# Side-chain swaps in a minibinder against a DUF5678 protein

The target is a bacterial DUF5678 domain-containing protein.

Target sequence: MKYLLLELNKEKYWLELDDERYANRQIILDECNKFHVSCMEDCLAEGIFNEADVEGNIINLAKQDFEDVWQSVLNEHKKQWKEIKQKYPVGVCVQGVNSYSYPQGTIVKGRNFIAIYTGDQPFYYNKCVQYKVKAYDDINMWLIVE

Starting binder: KVSLKELHGKVFEFMRENKDNEILGEAYRKVNSGSRNIKVAIQILEETDESGPVIVEYLIIDKSEGIMHIYTFEFNKKTKEVKLLGYRIEPIPQ

Predicted complex (target, then binder):
Amino acid sequence: MKYLLLELNKEKYWLELDDERYANRQIILDECNKFHVSCMEDCLAEGIFNEADVEGNIINLAKQDFEDVWQSVLNEHKKQWKEIKQKYPVGVCVQGVNSYSYPQGTIVKGRNFIAIYTGDQPFYYNKCVQYKVKAYDDINMWLIVE
Amino acid sequence: KVSLKELHGKVFEFMRENKDNEILGEAYRKVNSGSRNIKVAIQILEETDESGPVIVEYLIIDKSEGIMHIYTFEFNKKTKEVKLLGYRIEPIPQ
Repeated sequence: MKYLLLELNKEKYWLELDDERYANRQIILDECNKFHVSCMEDCLAEGIFNEADVEGNIINLAKQDFEDVWQSVLNEHKKQWKEIKQKYPVGVCVQGVNSYSYPQGTIVKGRNFIAIYTGDQPFYYNKCVQYKVKAYDDINMWLIVE
Repeated sequence: KVSLKELHGKVFEFMRENKDNEILGEAYRKVNSGSRNIKVAIQILEETDESGPVIVEYLIIDKSEGIMHIYTFEFNKKTKEVKLLGYRIEPIPQ
């Protein structure tokens, strides 16, 4: 994992990048000082991060620098995530809309949850599909579905 | 069979390699921007056998414009080459 702060156009982007430079987690502080996080808000960067093609200032971070910001922004979501896990136990069927294709899997949007589907079934954009809860991603606050 | 991660990477690299092309360059810049208004969806239209071509729709969903840019790519599973077959736009569904 590599950790970066990008400063561009009065916005700040904290990026956790895997070894192939896909964003695994992301935090955005917009010009109005509002935070956007990749968990539950689906603002994860889509492509491979190419530093040479980015015009902003790039600052290398330690993992702990990223983690401190991540945890400080997530506190208000923790109660909601706990309630989601209680409502959707492992083995329960849920319905959601196939919304995005991350390298990690298909993002499925439910009424009050985000889920990730990592299986091999064909993805059809904007289709409402029934999935079964297999596990939880407590870091991203996603249901893991099959 | 082709994985979602491989399709993502190969299509993105193809767009980057062709960033001087008007259509592919715009696609690359949108996806590489990191903007929360840009999302990607990939749907396989055809995958016949282990070595045959994969026909893919690559959707760039631009929330700031309210439209989707839809690219039809052919992915060759043997050579790992990508070819642009078509391009269209549609409104983002409600």

All structures and effects described here come from computation, not experiment.

## 1. F12I/K39P

Q: How does the starting binder respond to F12I/K39P?

A: The pair is predicted to impair binding. Binder K39, in strand 1, forms a salt bridge with target E46 and hydrogen bonds to Y102 and the D42 and L44 backbone. Proline can make none of these. In helix 1, I12 touches target E46 instead of G47 and I48. The starting binder remains the best design so far.

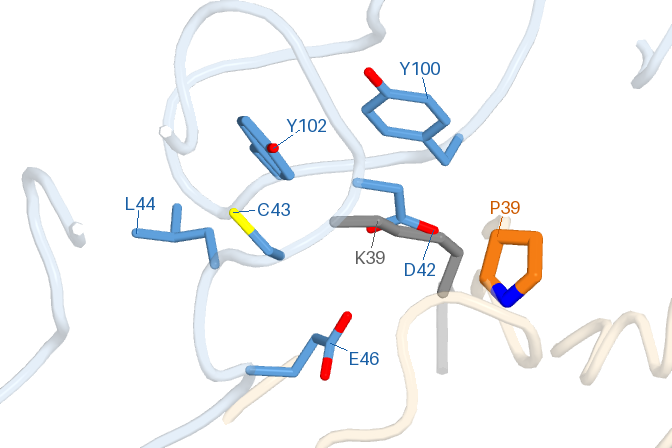
K39P near target D42, E46 and Y102, with the old side chain gray, the new one orange and target residues blue. Each close-up shows one of several predicted models, with close polar atoms joined by dashes; only those that persist from model to model count as bonds in the text.

## 2. K39Y/P93L

Q: What does K39Y/P93L do?

A: Predicted affinity is lower. Tyrosine still lies against target D42 and Y100 but loses the lysine's salt bridge and hydrogen bonds, suggesting that bulk cannot replace charge here. Near the binder's C-terminus, L93 gives up proline's contact with target Y125 and only grazes N126. Neither swap is kept.

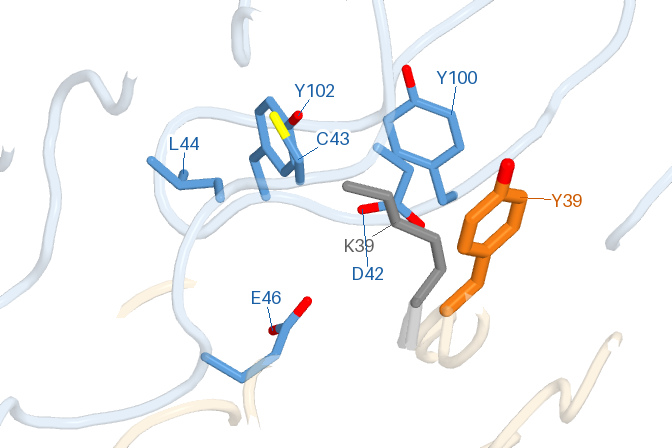
K39Y near target D42, E46 and Y100.

## 3. K39V/A41T

Q: What follows from K39V/A41T, both in strand 1?

A: The candidate is predicted to be strongly deleterious and is dropped. Valine removes the charge facing target E46, while threonine adds a polar branch where alanine fits against target F123 and Y125. The complex cannot be modelled reliably, so the new contacts are unknown.

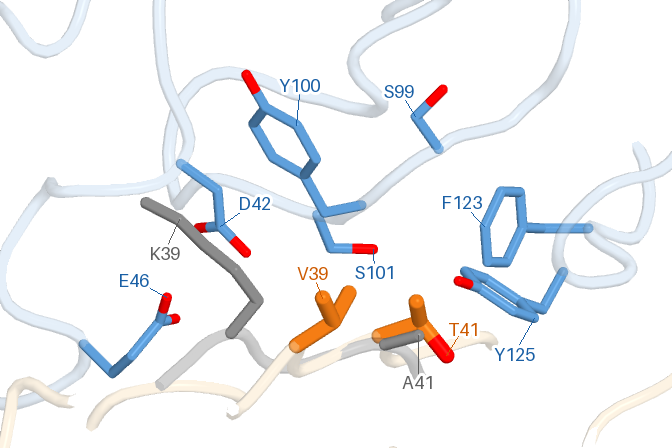
K39V/A41T near target E46, Y100, F123 and Y125.

## 4. L59K/F73I

Q: How does L59K/F73I fare?

A: It is predicted to improve binding. In strand 2, lysine rests against target Y125 as leucine did, probably through its hydrocarbon stem. Binder position 73, in strand 3, has no consistent target contact either way. Binder N32 gains a hydrogen bond to the target's N50 backbone, but other contacts disappear, leaving the gain without a clear explanation. This becomes the best design so far.

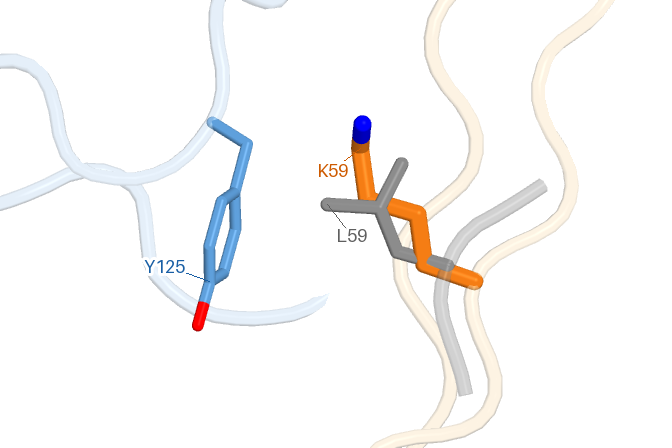
L59K beside target Y125.

## 5. K5I/N32I

Q: What happens with K5I/N32I?

A: Predicted affinity is much lower. In helix 1, I5 touches only target P103, losing lysine's salt bridge to E20 and contacts with Y22. In helix 2, I32 sits against target D53 and loses the hydrogen bond to the N50 backbone. Both sites plausibly need polar partners, and the swaps are discarded.

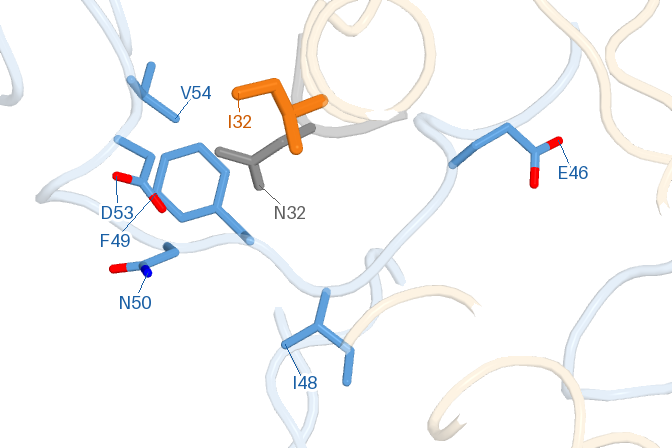
N32I near target N50 and D53.

## 6. H8N/G34P

Q: What is the effect of H8N/G34P?

A: The pair is predicted to be beneficial. Binder loop residue 34 keeps its backbone hydrogen bond to target Q26, and the proline ring now nestles against L6, Y13, L15 and F49, a hydrophobic patch glycine leaves uncovered. In helix 1, N8 bonds to the target backbone at E46 instead of S101. Both swaps enter the best design so far, though their contributions cannot be separated.

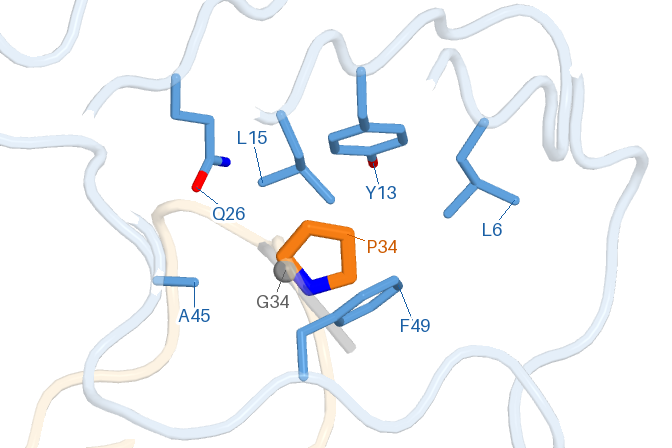
G34P near target L6, Y13, L15 and F49.

## 7. S33A/P34V

Q: Does S33A/P34V change the prediction?

A: Yes, it is predicted to impair binding. Valine still reaches target L6, Y13 and F49 but loses L15 and the Q26 hydrogen bond. Binder position 33 stays peripheral. Binder Y28 and N32 also lose their hydrogen bonds to target N50, so proline may help shape the loop. The swaps are dropped.

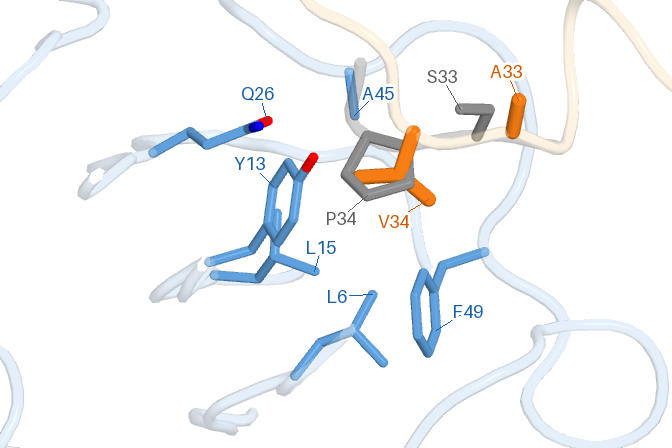
P34V/S33A near target L6, Y13, Q26 and F49.

## 8. F12N/Q43M

Q: Where does F12N/Q43M leave the binder?

A: Predicted affinity is lower, and neither swap stays. Binder N12 keeps contact with target I48 and adds a hydrogen bond to its backbone, but offers less nonpolar surface. In strand 1, methionine still touches target F123 and Y124 but lacks glutamine's amide, which bonds to the Y125 backbone. Either loss could matter.

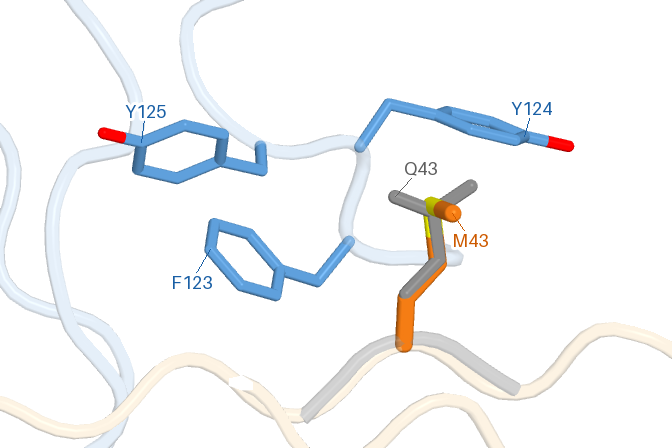
Q43M near target F123, Y124 and Y125.

## 9. N32Y/Q43L

Q: What comes of N32Y/Q43L?

A: A large loss of affinity is predicted. The longer binder Y32 bonds to target E55 and abandons N50. Leucine retains contact with target Y124 but loses F123 and the Y125 backbone bond. The original amides appear better suited to the exposed target backbone, and both remain.

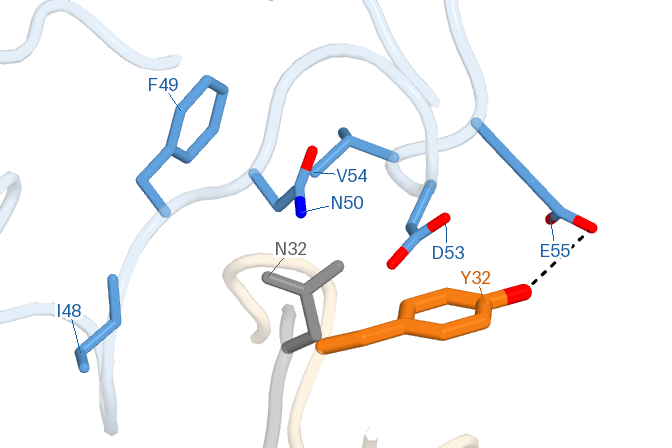
N32Y near target N50, D53 and E55.

## 10. F12W/R16Q

Q: How is F12W/R16Q, in helix 1, received?

A: It is predicted to be neutral. Tryptophan keeps contact with target I48, bonds to its backbone and reaches N50. Binder position 16 only brushes target N50 and D53 with either residue. The extra contacts bring no evident gain, so the best design so far is unchanged.

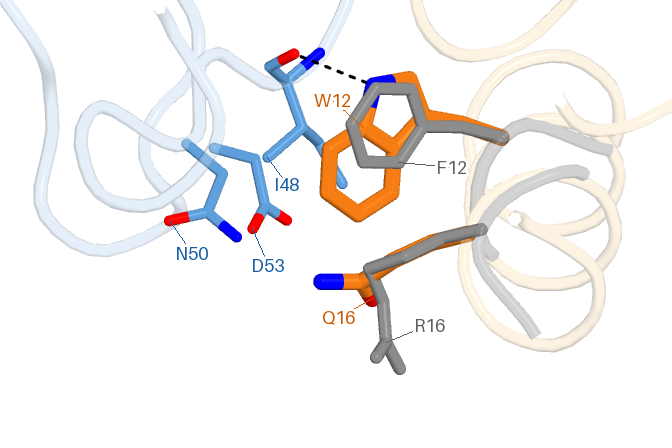
F12W/R16Q near target I48, N50 and D53.

## 11. Y28E/K63F

Q: What results from Y28E/K63F?

A: The candidate is predicted to be deleterious. Binder Y28, in helix 2, hydrogen bonds to target N50 and D53. Glutamate loses these bonds and brings a negative charge near D53, probably causing repulsion. In a binder loop, F63 replaces lysine's hydrogen bond to target Y100 with nonpolar contact. Both swaps are set aside.

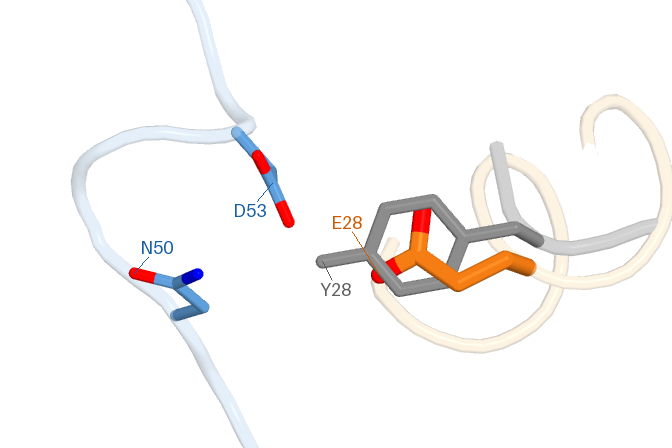
Y28E near target N50 and D53.

## 12. N8H/V56F

Q: What does N8H/V56F bring?

A: Predicted affinity is higher. The restored histidine bonds to the target's S101 backbone instead of E46 and touches P103, while binder V40 gains a backbone hydrogen bond to target E46. Binder position 56, in strand 2, has no lasting target contact before or after, so any effect there is probably indirect. This is now the best design so far, and the result hints that candidate 6 owes its gain to proline.

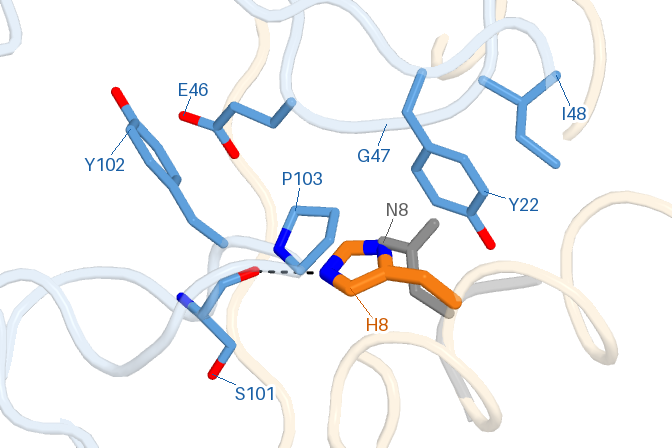
N8H near target E46, S101 and P103.

## 13. H8L/K39M

Q: How does the binder take H8L/K39M?

A: These swaps are predicted to impair binding and are not kept. Leucine touches target S101 and P103 but cannot supply histidine's hydrogen bond. Methionine, similar to lysine in shape, lies against target D42, C43 and Y100 without the E46 salt bridge. Nonpolar contact seems a poor substitute for these polar interactions.

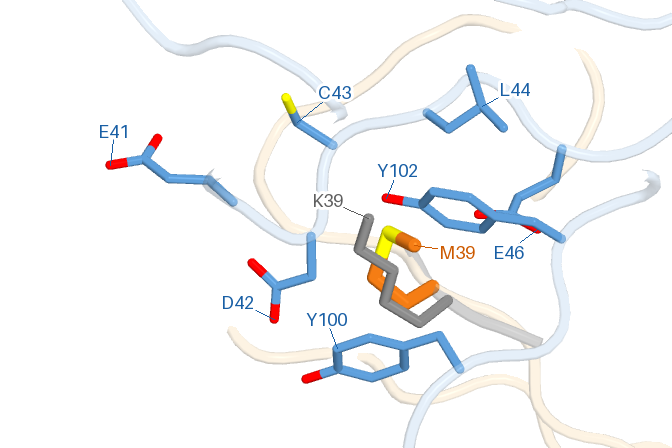
K39M near target D42, C43, E46 and Y100.

## 14. R36K/I61L

Q: What difference does R36K/I61L make?

A: Predicted affinity is about the same. In the binder's loop, K36 keeps arginine's contacts with target I28, H36 and C43, apart from the hydrogen bond to H36. In strand 2, leucine meets target Y100 and Y125 as isoleucine does. These conservative swaps seem tolerated but are not adopted.

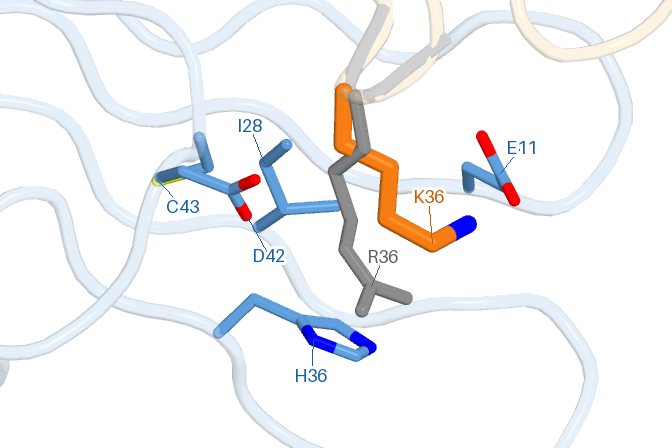
R36K near target I28, H36 and C43.

## 15. L4F/S33V

Q: What is the outcome of L4F/S33V?

A: The pair is predicted to be neutral. In helix 1, phenylalanine keeps target S101 and G105 and trades P103 for Y102 and F123, suggesting room for a larger hydrophobic residue. Binder position 33 again makes only glancing contact. The best design so far stands.

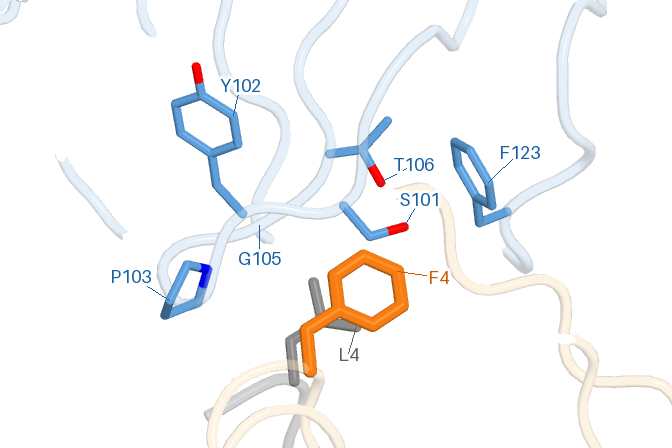
L4F near target S101, Y102, P103 and F123.

## 16. N32S/P34G

Q: How does N32S/P34G compare?

A: It is predicted to be deleterious. The shorter binder S32 loses target N50 and finds no stable partner. Glycine largely vacates the target's L6, Y13 and F49 patch, loses the Q26 hydrogen bond and probably loosens the loop. Neither swap is retained.

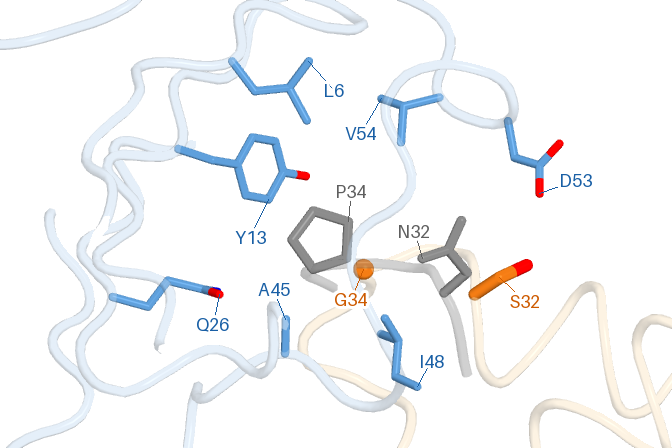
P34G/N32S near target L6, Y13, Q26 and D53.

## What this target wants from a binder

Candidate 12 is the best overall, with much higher predicted affinity than the start. It carries G34P/V56F/L59K/F73I, with H8 restored.

Final binder: KVSLKELHGKVFEFMRENKDNEILGEAYRKVNSPSRNIKVAIQILEETDESGPVIFEYKIIDKSEGIMHIYTIEFNKKTKEVKLLGYRIEPIPQ

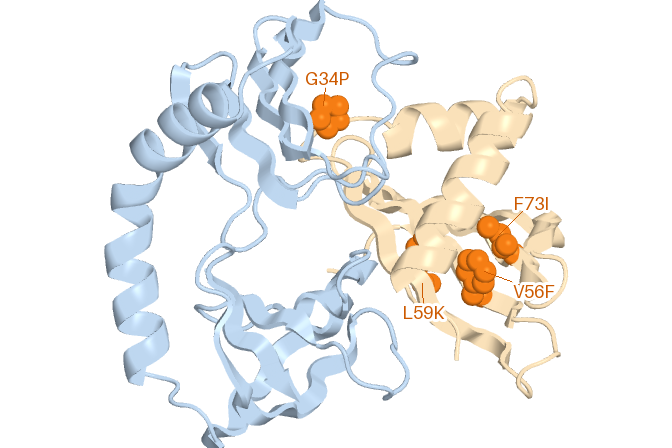
The final complex, with the target pale blue, the binder pale orange and side chains that differ from the start as orange spheres.

Because swaps come in pairs, preferences at single positions are inferences. The predictions favor lysine at binder positions 39 and 5, facing target E46 and E20, and proline at 34, covering target L6, Y13 and F49. They also favor side chains that bond to the target backbone: binder H8 to S101, N32 to N50 and Q43 to Y125. Binder Y28 suits target N50 and D53.

Binder V40 and I42 hold target S101 through backbone hydrogen bonds, while binder A41, K59, I61, M68 and P93 surround target Y125. An aromatic residue appears to suit binder position 12, and similar side chains seem tolerated at 4, 36 and 61.

The predictions argue against removing the charge at binder positions 5 or 39, putting nonpolar residues at 8, 32 or 43, changing the size of N32, replacing P34 with glycine or valine, and placing an acidic side chain beside target D53.